# Mutating a minibinder against a Wallemia UBC core domain-containing protein

The target is a UBC core domain-containing protein from Wallemia.

Target sequence: MSFLATKRLSKELKDLNDKGCPTGIQLLQSDDLHKWIFELEAYDSIYSDDKLALMFRFSGQYPIDSPAVQFVVGELEGATYKAPVHPHVYSNGHICASILSDGWSPVLNVSAVCLTIQSSMSHEFTQTSLSSHSVLTSCKSKQLPPDNDRYVARAPENPKKTRWEFHDDTV

Starting binder sequence: QEEEEAEEIRAFIQFLIELVADEEDKEEAFEEIEEDFEAYVRKKKFSESVRARARRMADEFRREYLR

Predicted complex (target, then binder):
Amino acid sequence: MSFLATKRLSKELKDLNDKGCPTGIQLLQSDDLHKWIFELEAYDSIYSDDKLALMFRFSGQYPIDSPAVQFVVGELEGATYKAPVHPHVYSNGHICASILSDGWSPVLNVSAVCLTIQSSMSHEFTQTSLSSHSVLTSCKSKQLPPDNDRYVARAPENPKKTRWEFHDDTV
Amino acid sequence: QEEEEAEEIRAFIQFLIELVADEEDKEEAFEEIEEDFEAYVRKKKFSESVRARARRMADEFRREYLR
Repeated sequence: MSFLATKRLSKELKDLNDKGCPTGIQLLQSDDLHKWIFELEAYDSIYSDDKLALMFRFSGQYPIDSPAVQFVVGELEGATYKAPVHPHVYSNGHICASILSDGWSPVLNVSAVCLTIQSSMSHEFTQTSLSSHSVLTSCKSKQLPPDNDRYVARAPENPKKTRWEFHDDTV
Repeated sequence: QEEEEAEEIRAFIQFLIELVADEEDKEEAFEEIEEDFEAYVRKKKFSESVRARARRMADEFRREYLR
């Protein structure tokens, strides 16, 4: 773990402990600076009853490198977690989101990633407003990505080793 | 384009300075973040003119911080 990574993660952890996590997000594990786990509630969405957790893994190049982030699938601290059934989330917990790859910036932080993922889930499935109709129409129901079985069958364990192909209107 | 890249670099430098603001050995802290800053600039594949500008900005912040 580099000096920058250690310093950054220690400051982020202190802020989370002192100021608290965002609403609906709770820190479950933080004893290891290489791996943090959060419980996440996607309140006001079709996922509000899902038991969700996010696992963050940090390389020694964090925050220059983005964290590896995925939903937890399986048993953790006496609870069973599953990946949400979502067009950008694979059944193994891997997440197709630009903030985790080419949309990452070192000025973002763990809290911002948690909020972005939470908001994307709530926003995409909440139809209380028409202000972003084109963004909301692609995620109106619980559906897996069209390539879920193919992806999961061959996916690397670390989602950062996946070369994501964003759609260009061909399926 | 070059101005947008320069603004990103300025934000990252300011972040690094704030991150180490309370370090006891400020010169050692700057040596560490200077290596990380160079790695960041290389990874983003900024042009040489933008990289030279970034080094000048980093040097200016270092002088101000270590005064």

All structures here are computer models, and the effects on binding are predicted from them rather than measured.

## Lys43Glu

What does reversing a charge in the binder's second helix do? Lys43Glu is predicted to diminish binding. Neither the starting binder nor this variant can be placed reliably on the target, so contacts cannot explain the difference. The starting design remains the parent sequence, the one on which the next variant is built.

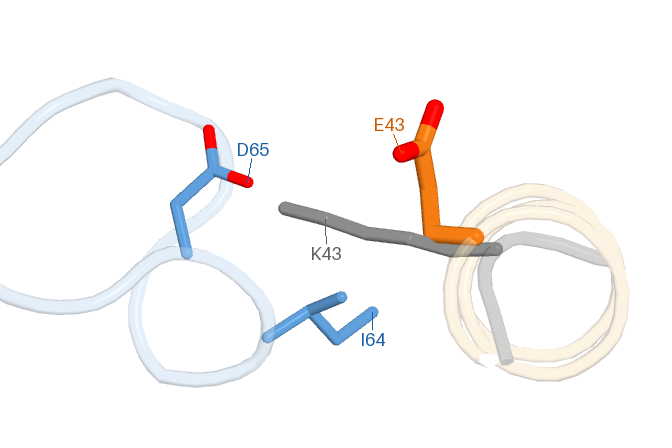
Lys43Glu is shown with the old side chain in gray, the new one in orange, and the target's Ile64 and Asp65 in blue. Throughout, dashed lines are the polar contacts of just the one model drawn; the text counts only contacts that most of the models share.

## Phe15Ile

How does the first helix take a branched side chain in place of an aromatic ring? Phe15Ile is predicted to boost binding, and it becomes part of the parent sequence. The binder, whose placement was uncertain with phenylalanine, now settles with Ile15 against the target's Val107. A compact hydrophobic side chain plausibly fits this loop residue better than a bulky ring does.

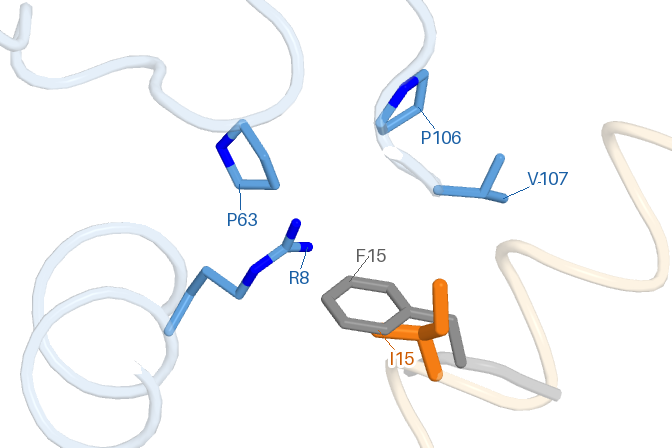
Phe15Ile appears with the target's Arg8, Pro63, Pro106 and Val107.

## Leu16Arg/Glu23Asn

What if Leu16Arg/Glu23Asn makes the binder more positive? Predicted binding diminishes sharply, and the pair is dropped. In the parent sequence, Leu16 rests on the target's Leu4, while Glu23, in a binder loop, forms a salt bridge with the target's Lys7. The variant has no dependable placement at all.

That target helix also carries Arg8 and Lys11, so adding a positive charge while removing a negative one probably creates repulsion. Either mutation, or both, could be responsible.

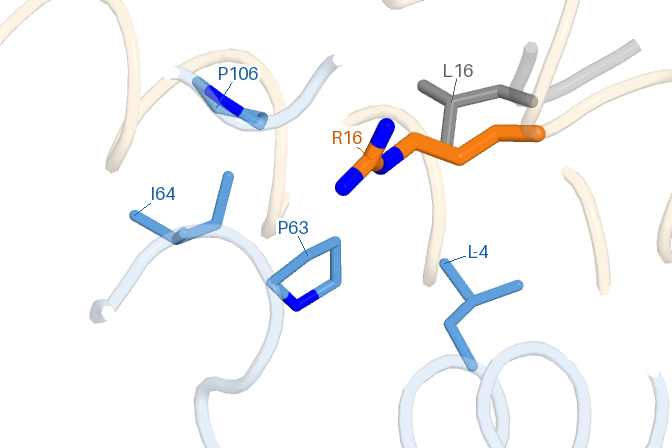
Leu16Arg is drawn with the target's Leu4, Pro63, Ile64 and Pro106.

## Ala39Ile/Tyr65Phe

What comes of Ala39Ile/Tyr65Phe, which makes a site in each of the second and third helices more hydrophobic? The pair is predicted to boost binding, and both mutations are carried forward. Ala39 has no lasting contact with the target, but the larger Ile39 reaches the target's Ile64. The binder's Asp22 also gains a salt bridge to the target's Lys7.

Binder position 65 stays out of the interface with either ring. The meeting of two isoleucines is the more obvious explanation, although neither mutation is tested alone.

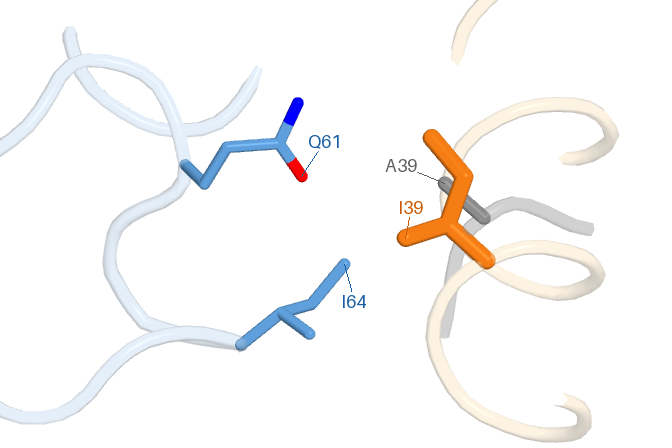
Ala39Ile is shown beside the target's Gln61 and Ile64.

## Leu19Pro/Lys43Gly

How does the binder respond to Leu19Pro/Lys43Gly? This variant is predicted to diminish binding greatly, so the parent sequence stands. Leu19 lies against the target's Arg8 and Lys11, and Lys43 pairs with the target's Asp65. With both replaced, the binder no longer finds a well-defined position. Proline breaks a helix's backbone hydrogen bonding and glycine makes a helix floppier, so the damage may extend to the fold itself.

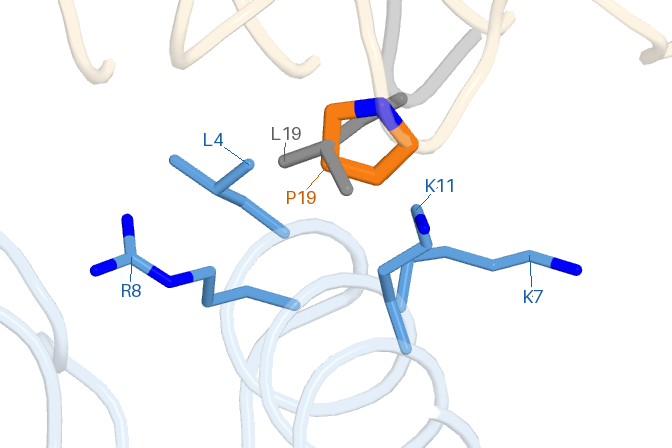
Leu19Pro appears with the target's Leu4, Lys7, Arg8 and Lys11.

## Ser49Arg

Does Ser49Arg, in the third helix, make a difference? Predicted binding is essentially unchanged, and the mutation is not kept. Neither serine nor arginine holds a contact with the target, which suggests that this position lies outside the binding surface.

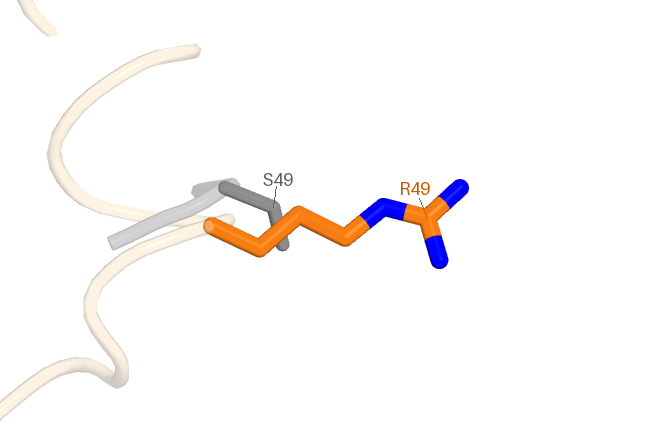
Ser49Arg is shown with no target residue near enough to draw.

## Leu16Glu/Lys44Arg

What happens when Leu16Glu/Lys44Arg puts an acid in the first helix and exchanges basic residues in the second? The result is a large predicted boost in binding, and both mutations join the parent sequence.

The mutated residues themselves lose contact. Glu16 only grazes the target's Leu4, where leucine sat snugly, and Arg44 gives up lysine's faint touch on the target's Trp104. Elsewhere, the binder's Glu32 comes to rest on the target's Leu4, and the binder's Asp36 on the target's Ile64, while the salt bridge from binder Asp22 to target Lys7 disappears.

The binder may be shifting to bring its second helix closer, and the added negative charge may suit the target's basic helix. The two mutations' shares cannot be separated.

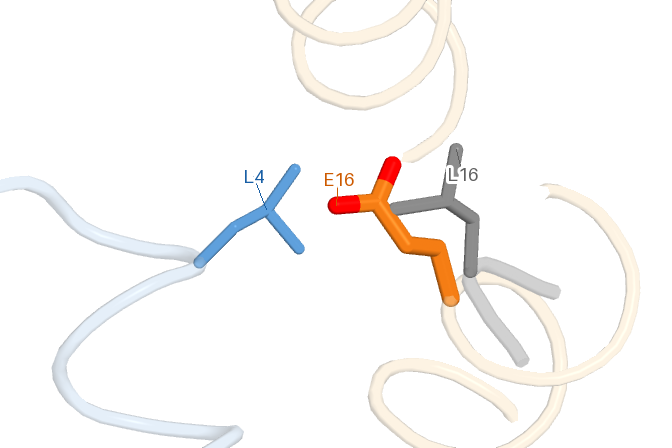
Leu16Glu is drawn next to the target's Leu4.

## Glu16Met/Leu19Asp

Can the acidic and hydrophobic positions trade places, as in Glu16Met/Leu19Asp? The swap is predicted to diminish binding and is discarded. Met16 restores close contact with the target's Leu4. Asp19 forms salt bridges with the target's Arg8 and Lys11 but nestles only against Arg8, whereas Leu19 spans the target's Lys7, Arg8 and Lys11.

The binder's Phe12 and Ile15 gain contacts too, yet its Glu8 loses a hydrogen bond to target Ser105 and its Glu32 leaves target Leu4. New salt bridges apparently need not repay what a rearrangement costs.

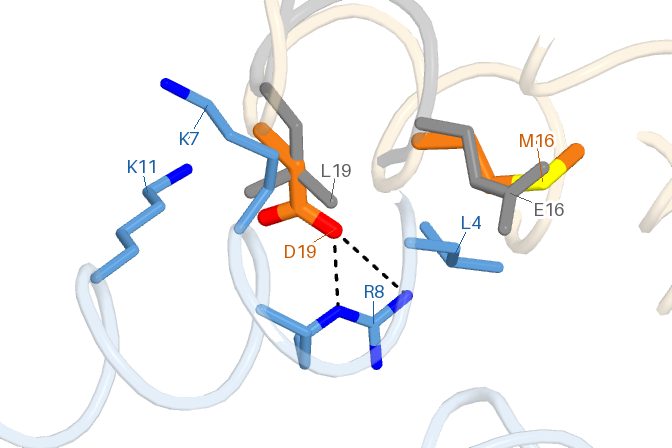
Glu16Met and Leu19Asp appear with the target's Leu4, Lys7, Arg8 and Lys11.

## Asp36Asn

What is the effect of Asp36Asn, which removes a charge from the second helix? Binding is predicted to hold steady, and the parent sequence keeps aspartate. Both side chains sit against the target's Leu4 and Ile64, so shape probably matters more than charge here. An added contact between binder Ile33 and target Leu4 brings no evident benefit.

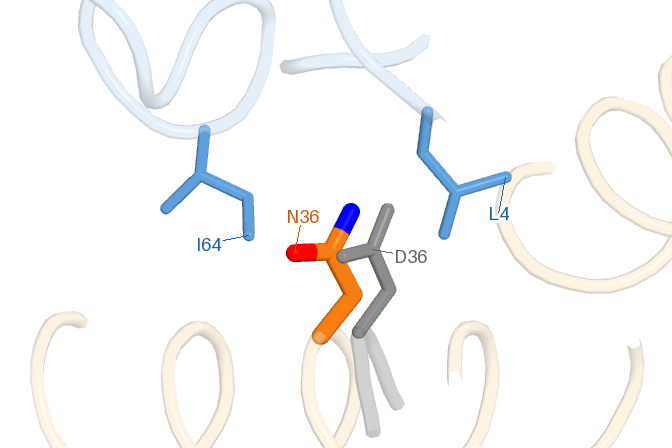
Asp36Asn is shown with the target's Leu4 and Ile64.

## Phe37Ile/Lys43His

How do two second-helix mutations, Phe37Ile/Lys43His, fare together? They leave predicted binding about where it was and are not adopted. Binder position 37 does not engage the target before or after. His43 gives up lysine's salt bridge to the target's Asp65 and leans on the target's Ile64 instead. Either the new contact compensates, or the bridge contributes little.

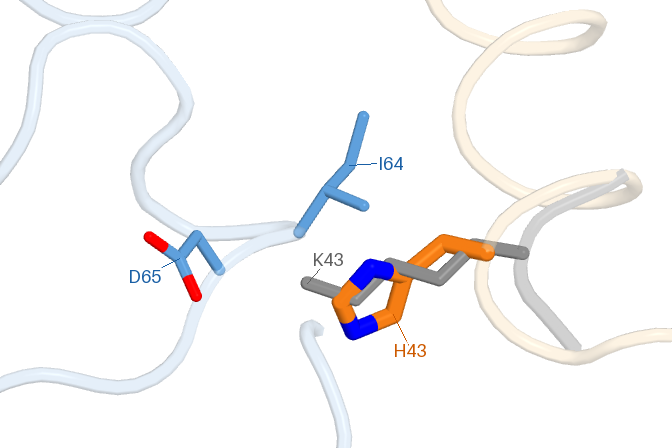
Lys43His is drawn with the target's Ile64 and Asp65.

## Tyr40Lys

What about Tyr40Lys, in the same helix? This single mutation is predicted to diminish binding severely, so tyrosine stays. Tyr40 covers the target's Ile64 and Pro106, and with lysine there the binder's position becomes uncertain. A broad ring is well suited to these nonpolar loop residues, and a flexible, charged chain is probably a poor substitute. With no second mutation involved, the loss traces directly to this position.

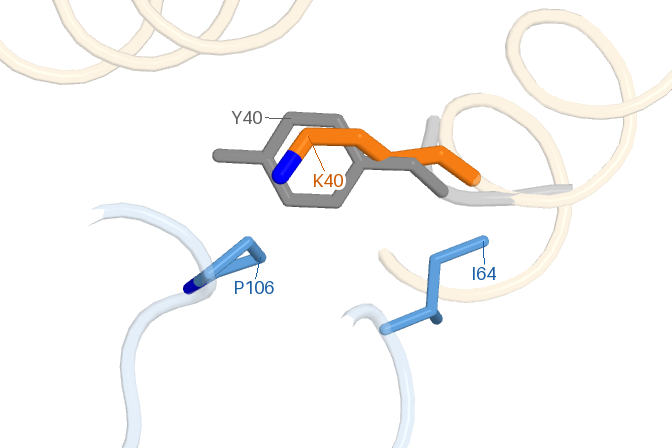
Tyr40Lys appears beside the target's Ile64 and Pro106.

## Leu19Ser/Glu32Val

Where does Leu19Ser/Glu32Val lead, with one site turning polar and the other hydrophobic? Predicted binding diminishes steeply, and the parent sequence is retained. Ser19 keeps the contact with the target's Lys7 but loses leucine's contacts with the target's Arg8 and Lys11. Val32 meets the target's Phe3 and Leu4, just as glutamate does.

Fresh contacts from the binder's Ile15, Val20 and Asp22 do not rescue the variant. The smaller side chain at position 19 is a likely cause, though losing Glu32's charge could also matter.

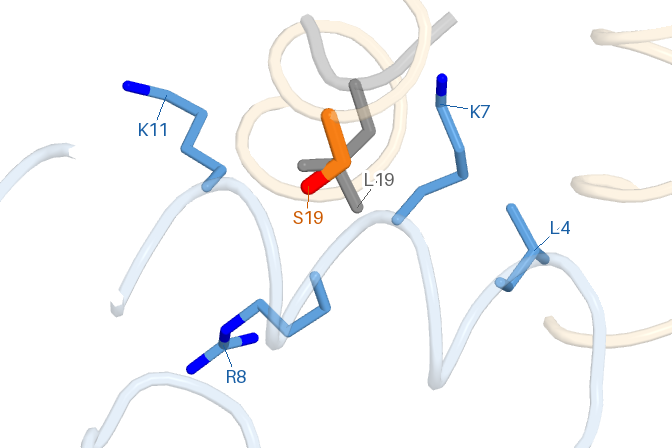
Leu19Ser is shown with the target's Leu4, Lys7, Arg8 and Lys11.

## Lys43Asn

What does Lys43Asn do on its own? No appreciable change in binding is predicted, and lysine remains. Asn43 loses the salt bridge to the target's Asp65 and merely brushes the target's Ile64. Since little replaces the bridge, this is the clearest sign that the current parent sequence can do without it, perhaps because water competes well for such charges.

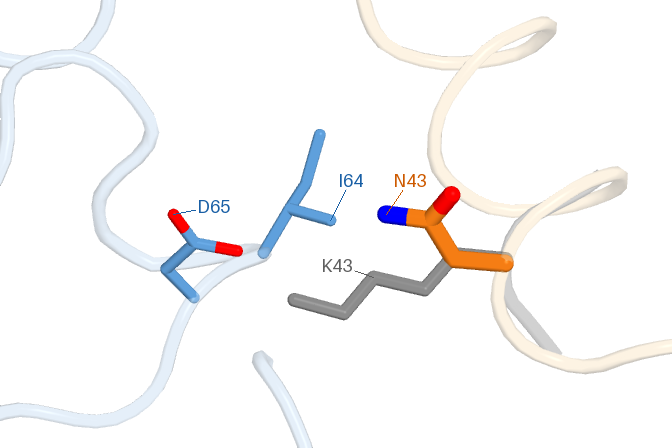
Lys43Asn is drawn beside the target's Ile64 and Asp65.

## Leu19Gln/Ile39Asn

How do polar amides compare with hydrocarbon side chains in Leu19Gln/Ile39Asn? They are predicted to diminish binding, and neither is kept. Gln19 still lies along the target's Lys7 and Arg8 but loses the target's Lys11. Asn39 only skims the target's Gln61 and Ile64, in place of isoleucine's firm contact with the latter.

Binder Ile33 does gain a contact with target Leu4. Even so, both mutated sites offer less nonpolar surface, and either could account for the decline.

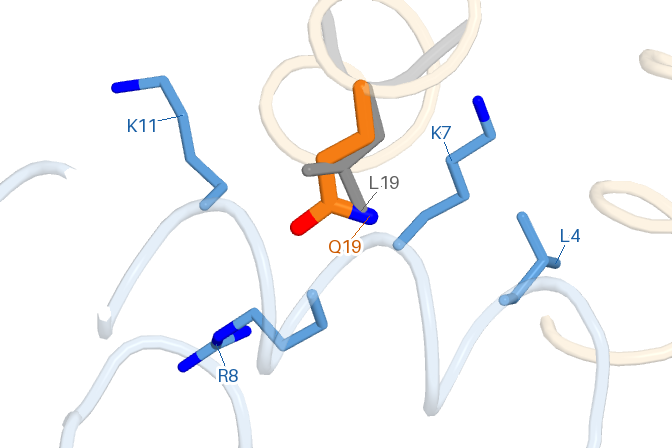
Leu19Gln appears with the target's Leu4, Lys7, Arg8 and Lys11.

## Glu8Ser/Lys43Leu

What follows when Glu8Ser/Lys43Leu removes two opposite charges? Binding is predicted to diminish, leaving the parent sequence in place. The short Ser8 loses glutamate's hydrogen bond to the target's Ser105 and makes only glancing contact with the target's Val107. Leu43 exchanges the salt bridge to target Asp65 for a light touch on target Ile64.

Because Lys43Asn sheds the same bridge harmlessly, suspicion falls on the lost hydrogen bond, although leucine may carry its own cost.

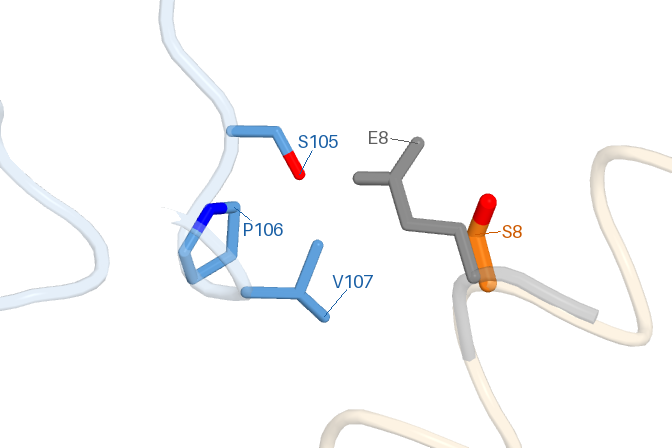
Glu8Ser is shown with the target's Ser105, Pro106 and Val107.

## Phe30His/Lys43His

What do two histidines in the second helix bring? Phe30His/Lys43His is predicted to diminish binding by a wide margin and is set aside. His43 loses the salt bridge to the target's Asp65 and scarcely reaches the target's Ile64. Binder position 30 has no persistent target contact in either form.

These contacts do not explain so large a drop. Lys43His is tolerated alongside Phe37Ile, which points toward Phe30His, possibly because phenylalanine helps hold the binder's helices together.

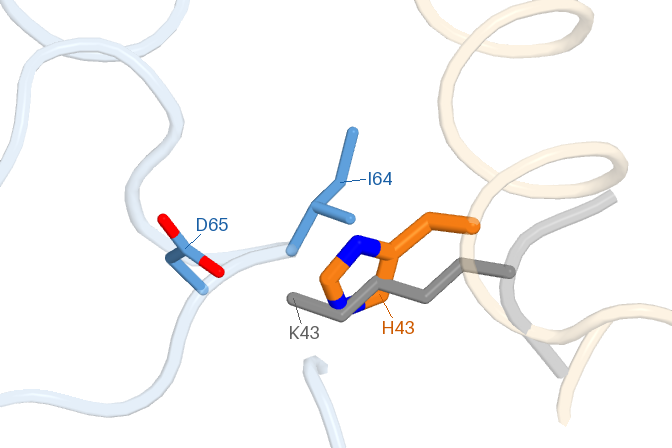
Lys43His appears next to the target's Ile64 and Asp65.

## Ser49Arg with Glu16 and Arg44 present

Does Ser49Arg behave differently now that the parent sequence includes Leu16Glu/Lys44Arg? Its predicted effect on binding is again neutral, and serine stays. As before, neither side chain engages the target.

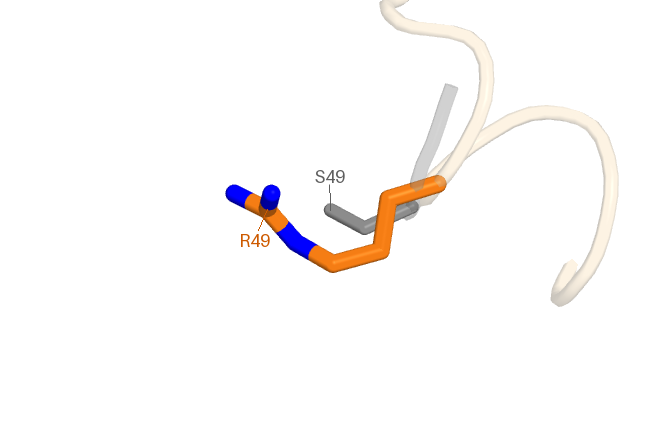
Ser49Arg is drawn alone, with no target residue in close range.

## Ile15Trp/Lys43Arg

How does the interface take the larger side chains of Ile15Trp/Lys43Arg? The pair is predicted to diminish binding and is not carried forward. Trp15 lies against the target's Arg8 and Lys11, abandoning isoleucine's contact with the target's Val107. Arg43 preserves the salt bridge to target Asp65 and adds a hydrogen bond to target Gln61.

Tryptophan is the likelier culprit, though it is not tested alone. That reading agrees with the earlier preference for isoleucine over phenylalanine at this position.

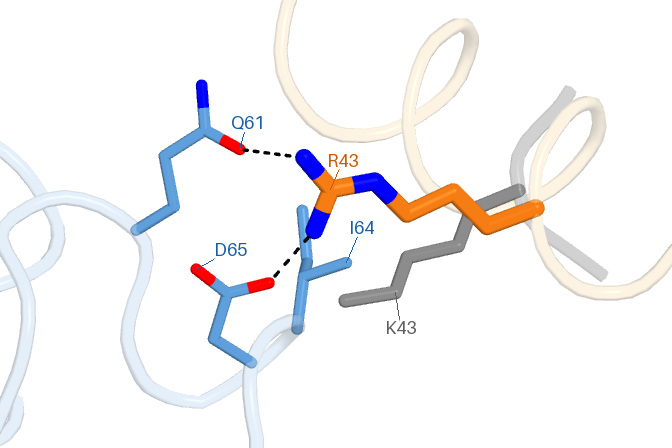
Lys43Arg is shown with the target's Gln61, Ile64 and Asp65.

## The resulting design

The best design overall is Phe15Ile/Leu16Glu/Ala39Ile/Lys44Arg/Tyr65Phe. It is predicted to bind far better than the starting binder and, unlike that binder, has a confidently modelled interface.

Final binder sequence: QEEEEAEEIRAFIQIEIELVADEEDKEEAFEEIEEDFEIYVRKRKFSESVRARARRMADEFRREFLR

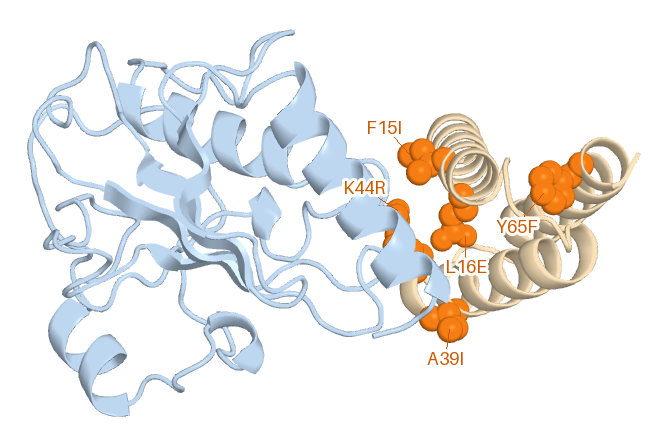
The whole complex is shown with the target in pale blue, the binder in pale orange, and the side chains that differ from the start as orange spheres.

## What this target wants from a binder

The predictions favor a binder that covers two target regions. The first is a largely nonpolar loop surface made of Ile64, Pro106 and Val107. The binder meets it with Phe12, Ile15, Ile39 and Tyr40, and single mutations support a compact, branched side chain at position 15 and tyrosine's ring over a lysine at position 40. A hydrophobic residue at position 39 also looks useful, as does a glutamate at position 8 to hydrogen-bond with target Ser105, though both inferences rest on paired mutations.

The second region is the target helix bearing Phe3, Leu4, Lys7, Arg8 and Lys11. Here the predictions favor leucine at binder position 19, probably because lysine and arginine offer long hydrocarbon stems as well as charged tips. Every variant that replaces it fares worse, albeit always with a second mutation. Acidic binder residues seem to suit the surroundings: Glu16 sits at the fringe, Glu23 pairs with target Lys7, and Glu32 joins Val20 on target Phe3. Binder position 36 links the two regions and accepts aspartate or asparagine.

The predictions argue against bulky rings at binder position 15, proline or polar residues at position 19, and added positive charge facing the target's basic helix. Binder position 43 can spare its salt bridge, but glutamate there is disfavored in the starting design. The binder's Phe30 appears worth keeping even though it holds no contact with the target.